Target, an M48 family peptidase (possibly a single domain of it): MAKSLKDRFLSLFQKWQKARFQGKLEKILTELTEKNGIEIYGNLSIEIANLDTLALIKGNKIYVDFKARKLPDYALKYIIAHELAHLMVKRHTKKFWDIVRQIYPEYEKGRRKLLEVKSG

Starting binder, a 73-residue minibinder: SLFAELTPEERRKVLGAFALLRRIMEVDLPDEEEEEAAREMLRFLEVMHPNPKMKAVFAQMLDRYEAAVDAQQ

Predicted structure:
Amino acid sequence: MAKSLKDRFLSLFQKWQKARFQGKLEKILTELTEKNGIEIYGNLSIEIANLDTLALIKGNKIYVDFKARKLPDYALKYIIAHELAHLMVKRHTKKFWDIVRQIYPEYEKGRRKLLEVKSG
Amino acid sequence: SLFAELTPEERRKVLGAFALLRRIMEVDLPDEEEEEAAREMLRFLEVMHPNPKMKAVFAQMLDRYEAAVDAQQ
């Protein structure tokens, strides 16, 4: 059955939104990993997903929820730095936060933004 | 061409929709502006809905963007 122009536009719009967000996520990941010399076994990658949380890391891949595209870049950087830190430390200990700060020294602004979004 | 067969008023509407589509697809708009532009595009599509020639002309533009997005995948 042929798609309407409305359906075609909406599909195109969603694909374009995802492509832009994916590119932004990849740029942030590259910035954070290259700046800090982060290396892991295999290739580290990032992709958009539908999640119950904003992000998670599984193996060498970070997954970010599509709705996170609405967050400012500094909050996205915090989210990605947070997941990168989980490569080193599983629990949210002082060591974990030291690593987050090493990866992204300005992380606190992003963390505060996320607390505002979750409470509102 | 199909565009040449449109009335001046029809051409103005289709060109407006083209310009809006280009803005949505080629400019990195803030989220609020992007959502407003998408809503405005849907209004243009409603105007074009009963007009087969306008729909056909706009469909050619969508073909180009769909091909471009698929090539980036």
């Amino acid at each position: 059955m042929a798609k309407s122009l409305k359906d075609r536009f909406l599909s195109l719009f969603q694909k374009w939104q995802k492509a832009r967000f994916q590119g932004k996520l990849e740029k942030i990941l590259t910035e954070l990993t290259e700046k800090n010399g982060i290396e892991i076994y295999g290739n580290l990658s990032i992709e958009i997903a539908n999640l119950d949380t904003l992000a998670l890391i599984k193996g060498n891949k970070i997954y970010v929820d599509f709705k996170a595209r609405k967050l400012p870049d500094y909050a996205l950087k915090y989210i990605i730095a947070h997941e990168l830190a989980h490569l080193m430390v599983k629990r949210h200990t002082k060591k974990f936060w030291d690593i987050v700060r090493q990866i992204y020294p300005e992380y606190e602004k992003g963390r505060r933004k996320l607390l505002e979004v979750k409470s509102g | 061409s199909l565009f040449a067969e449109l009335t001046p008023e029809e051409r103005r509407k289709v060109l407006g929709a083209f310009a809006l589509l280009r803005r949505i697809m080629e400019v990195d708009l803030p989220d609020e502006e992007e959502e407003e532009a998408a809503r405005e595009m849907l209004r243009f599509l409603e105007v074009m809905h009963p007009n087969p020639k306008m729909k056909a002309v706009f469909a050619q533009m969508l073909d180009r963007y769909e091909a471009a997005v698929d090539a980036q995948q």

The site is helical. The target's L5, F9, L12, F13 and W16 form a hydrophobic strip bordered by basic residues, including K6, R8, K15, R20 and K70. Three binder helices cover the strip with mostly nonpolar side chains, while acidic residues meet the border. All structures are predictions, and the binding outcomes are computed from them rather than measured. The starting binder is the first reference, and mutations always refer to the binder.

The first design carries L42E and L45H, and its predicted binding is a large loss relative to the reference. Both leucines sit on helix 2 against the target's K6 and F9, with L42 also reaching L10 and L45 reaching L5. The variant cannot be placed reliably. Burying polar groups on this greasy surface is a plausible cause.

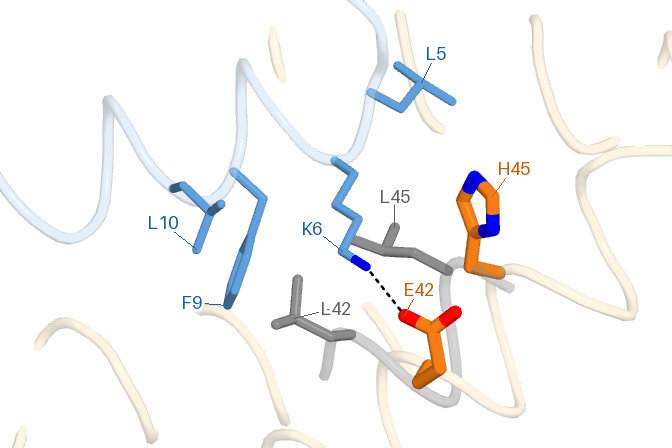
L42E and L45H near the target's L5, K6, F9 and L10, with old side chains gray, new ones orange and target residues blue. Throughout, dashed lines are the polar contacts of just the one model drawn; the text goes by what most predictions agree on, which may be fewer bonds.

Expected effect on affinity of E66A with Q72A: detrimental. On helix 3, alanine gives up E66's salt bridge to the target's R8 and only grazes L12. Position 72 makes no lasting contact either way, so losing the acid is the likelier cause. Elsewhere, hydrogen bonds to the target's W16 and Q17 disappear, as does the binder's Y65 contact with L12.

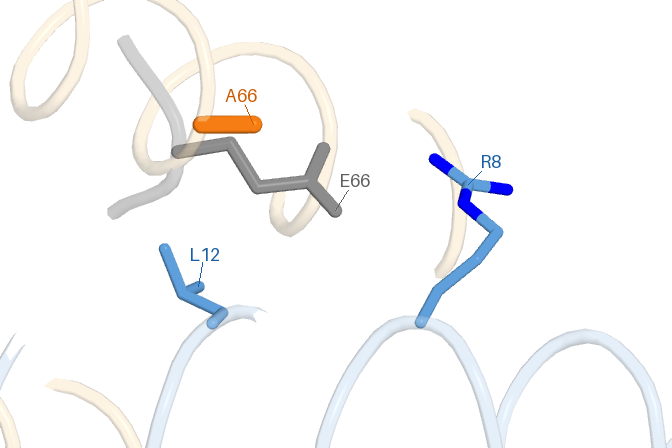
E66A with the target's R8 and L12.

Modelled binding after L42R and Y65L: sharply reduced. The binder loses any dependable placement. Arginine brings a positive charge to where L42 touches the target's K6, F9 and L10, which may be unfavorable, but the ring of Y65, lying on the target's L12, is removed too.

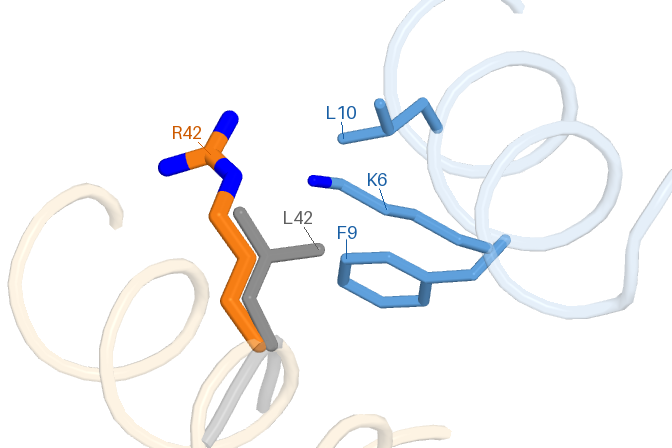
L42R with the target's K6, F9 and L10.

With L62T and D63I, the predicted grip is far looser than before, and the binding geometry is uncertain. In the reference, L62 rests on the target's L5 and R8, and D63 pairs with R8. Threonine offers less nonpolar surface, isoleucine has no charge, and both are β-branched, which could also weaken helix 3.

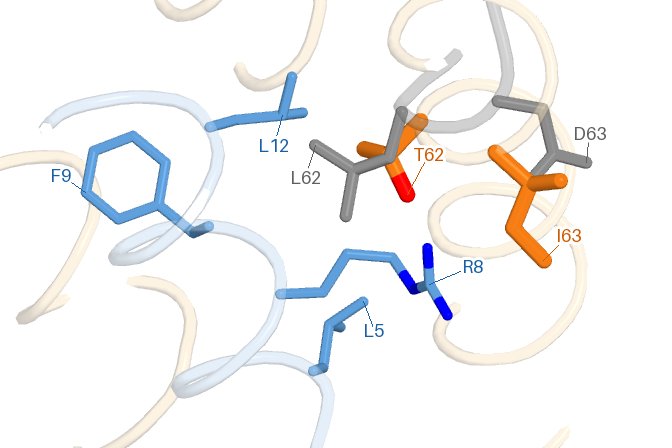
L62T and D63I with the target's L5, R8, F9 and L12.

For D28M with Y65N, the computed result is a heavy loss. Methionine cannot keep the salt bridge from loop residue D28 to the target's R20, and asparagine is a small, polar substitute for the tyrosine on L12. No trustworthy complex emerges to separate these explanations.

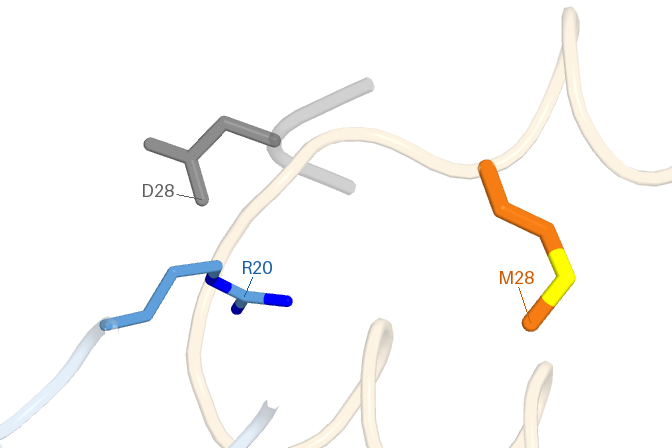
D28M, laid onto the earlier design's pose, with the target's R20.

Predicted effect of L62M with Y65L: detrimental. M62 keeps the target's R8 and trades L5 for F9, while L65 still touches L12. The binder's V69 loses the target's K15. Both replacements are hydrophobic, so shape may matter along helix 3 as well as polarity.

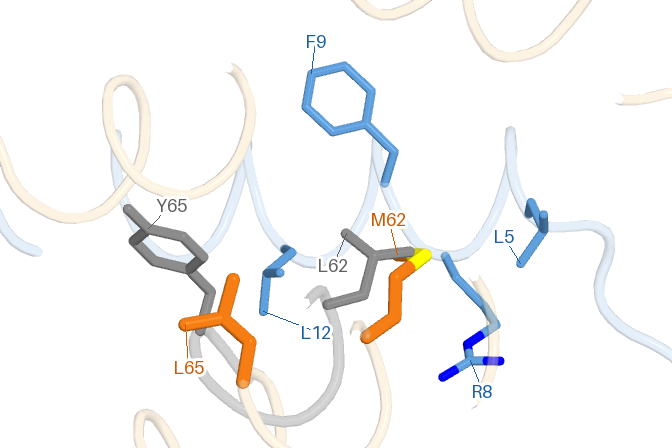
L62M and Y65L with the target's L5, R8, F9 and L12.

Binding after L21M and D70M: reduced, by prediction. On helix 1, M21 touches the target's F9 as leucine did. On helix 3, M70 drops the salt bridge to the target's K15, and neighboring V69 loses K15 too. The binder's M25 gains contact with F9 and F13, and its D28 with R20, but these apparently fail to compensate.

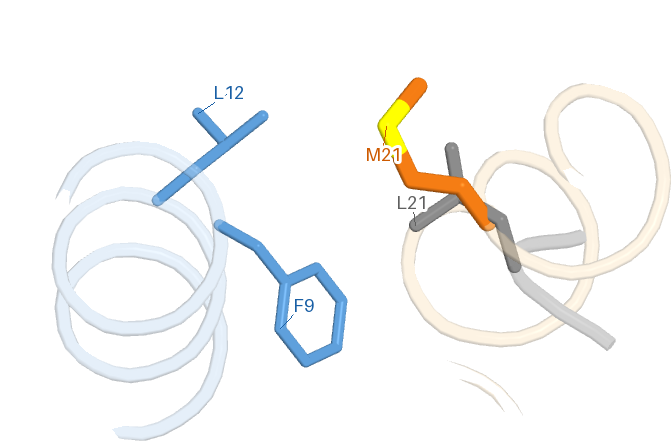
L21M with the target's F9 and L12.

With M25F and E34A, the modelled grip is tighter than before. M25 touched the target's L12 and W16, with a backbone hydrogen bond to W16. F25 loses that bond but spans F9, L12, F13 and W16, a largely aromatic cluster suited to a phenyl ring. A34 keeps F13 and gains W16, giving up glutamate's links to Q17 and R20. Other binder acids take over: D31 pairs with R20, and E35 bonds to Q17 and touches F13. The binder's L45 leaves L5. Better nonpolar packing is a reasonable reading, though neither mutation is isolated. Both carry forward in the new reference.

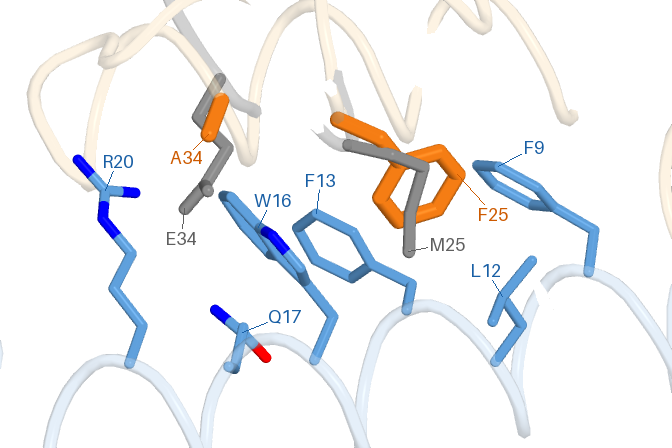
M25F and E34A with the target's F9, L12, F13, W16, Q17 and R20.

For I24V with D70E, the computed result is rough parity with the reference, which stays. The smaller valine still reaches the target's F9 and F13, and the longer acid still pairs with K15. The binder's D31 loses its bridge to R20 without evident net cost.

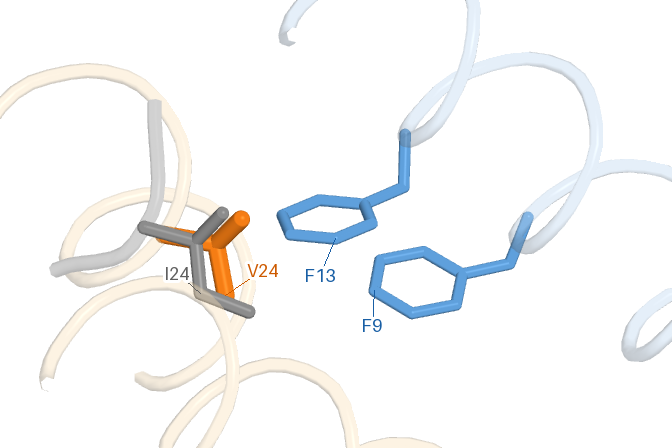
I24V with the target's F9 and F13.

Expected effect of L62I with E66D: strongly detrimental. L62 touched the target's R8, while E66 paired with R8 and touched L12. Neither replacement holds a stable contact, and the binder's V69 also loses L12. Branching at 62 and shortening at 66 may together loosen this stretch of helix 3.

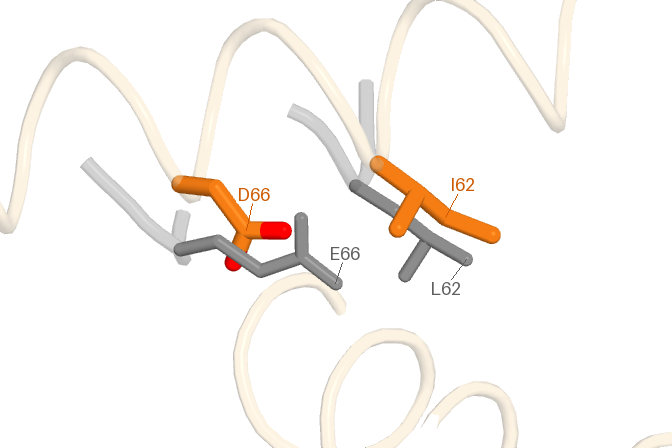
L62I and E66D, with the old binder laid onto the new pose and no target residue close enough to draw.

Predicted binding after D31E and M41I: about unchanged, so neither is kept. On helix 2, the longer E31 retains the target's R20, adds a salt bridge to the R69 it already touched, and bonds to Q17. I41 touches F9 as methionine did. Elsewhere the binder's I24 gains W16 and L45 regains L5, but E35 loses Q17, E46 loses K6 and F58 loses L5. Gains and losses may cancel.

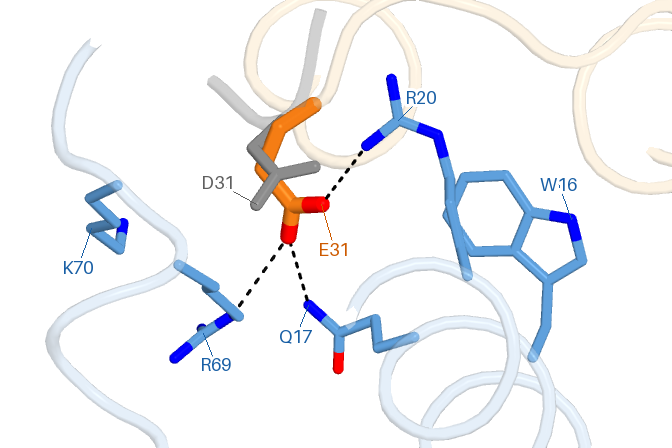
D31E with the target's W16, Q17, R20, R69 and K70.

With F25H and F58P, the predicted grip is much looser than before, and no credible arrangement is found. Histidine puts a polar ring among the target's F9, L12, F13 and W16. Proline removes the ring touching the target's L5 and probably disrupts helix 3. Either could suffice.

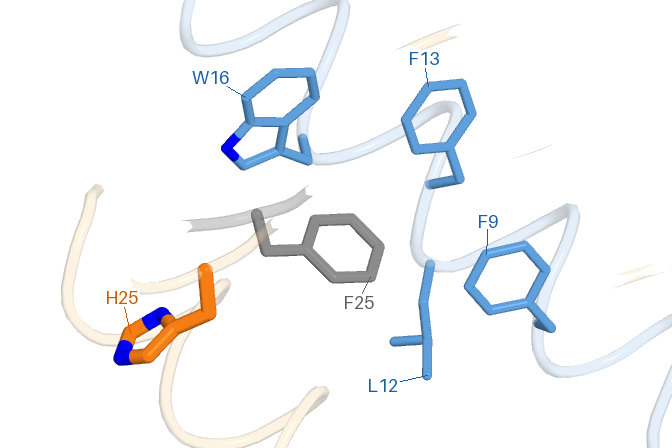
F25H with the target's F9, L12, F13 and W16.

For D31E with E66D, the computed result is a gain over the reference. E31 again engages the target's Q17, R20 and R69. D66 stays on L12 and switches its salt bridge from R8 to K15. The binder's L45 gains K6, while its V69 loses L12. Each mutation has appeared with another partner without a gain, so context evidently matters, and the earlier loss with L62I cannot be blamed on D66 alone. This pair joins the reference.

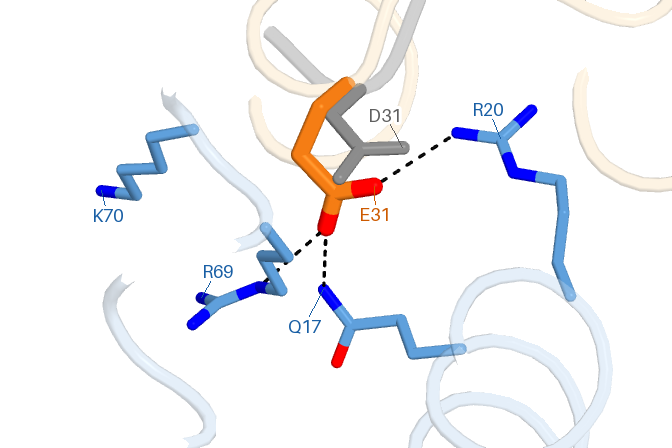
D31E with the target's Q17, R20, R69 and K70.

Modelled effect of F25Y with L29F: strongly detrimental. Y25 keeps the target's L12 and W16 and hydrogen-bonds to the backbone of F13, but no longer packs against F9 or F13. The binder's A34 and E35 also lose F13, and L45 loses K6. In the loop, F29 preserves leucine's backbone bond to the target's R20. This points, without proof, to the added hydroxyl unsettling the aromatic cluster.

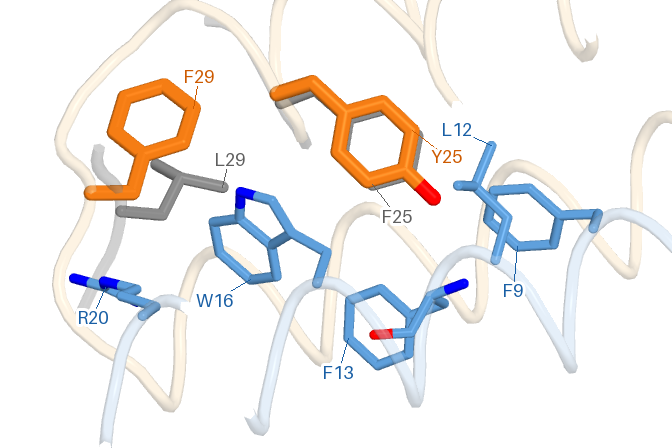
F25Y and L29F with the target's F9, L12, F13, W16 and R20.

Expected binding after L42A and A59N: essentially unchanged, and the reference stands. A42 keeps the target's K6 and trades F9 for L10, while the binder's L45 picks up F9. N59 hydrogen-bonds to R8, which alanine only brushed, and the binder's Y65 loses L12. Position 42 can thus be small, at least alongside N59, so the losses with E42 and R42 may reflect charge or their partner mutations.

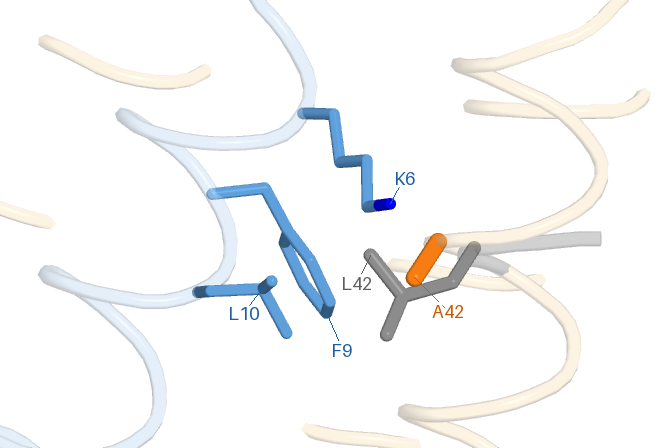
L42A with the target's K6, F9 and L10.

With L21I and E31K, the computed grip is far looser than before, and the binder has no reliable position. Lysine replaces an acid paired with the target's R20 and R69, making repulsion a likely cause. Isoleucine may also fit differently where L21 meets the target's F9.

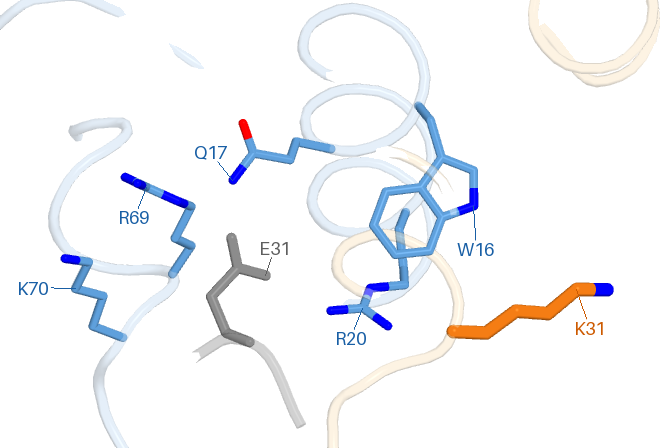
E31K, laid onto the earlier design's pose, with the target's W16, Q17, R20, R69 and K70.

The best design carries M25F, D31E, E34A and E66D. Its modelled interface is confident, and it is predicted to bind far better than the start.

Final binder: SLFAELTPEERRKVLGAFALLRRIFEVDLPEEEAEEAAREMLRFLEVMHPNPKMKAVFAQMLDRYDAAVDAQQ

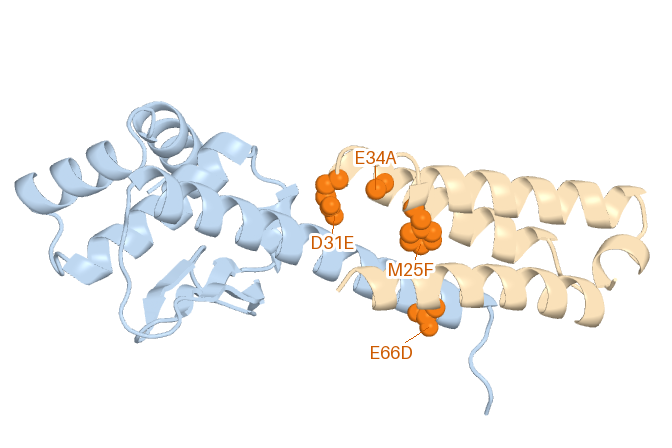
The whole final complex, with the target pale blue, the binder pale orange and side chains that differ from the start as orange spheres.

The predictions favor a nonpolar center with an acidic rim. At the center, binder F25 spans the target's F9, L12, F13 and W16, with a small A34 nearby and L21, I24, A38, M41 and L42 around F9. On helix 3, they favor keeping F58 on the target's L5, L62 on R8 and F9, and Y65 on L12. At the rim, they favor acids at binder positions 28 and 31 for the target's R20, 31 and 35 for its R69, 35 for its K70, 63 for R8, and 66 and 70 for K15. V24, I41, A42 and E70 appear tolerable in the pairs tried.

The changes to avoid, all inferred from paired mutations, are polar rings at 25, charge at 42, β-branching at 62, proline in helix 3, and removing or reversing the rim's charges at 28, 31, 63, 66 or 70.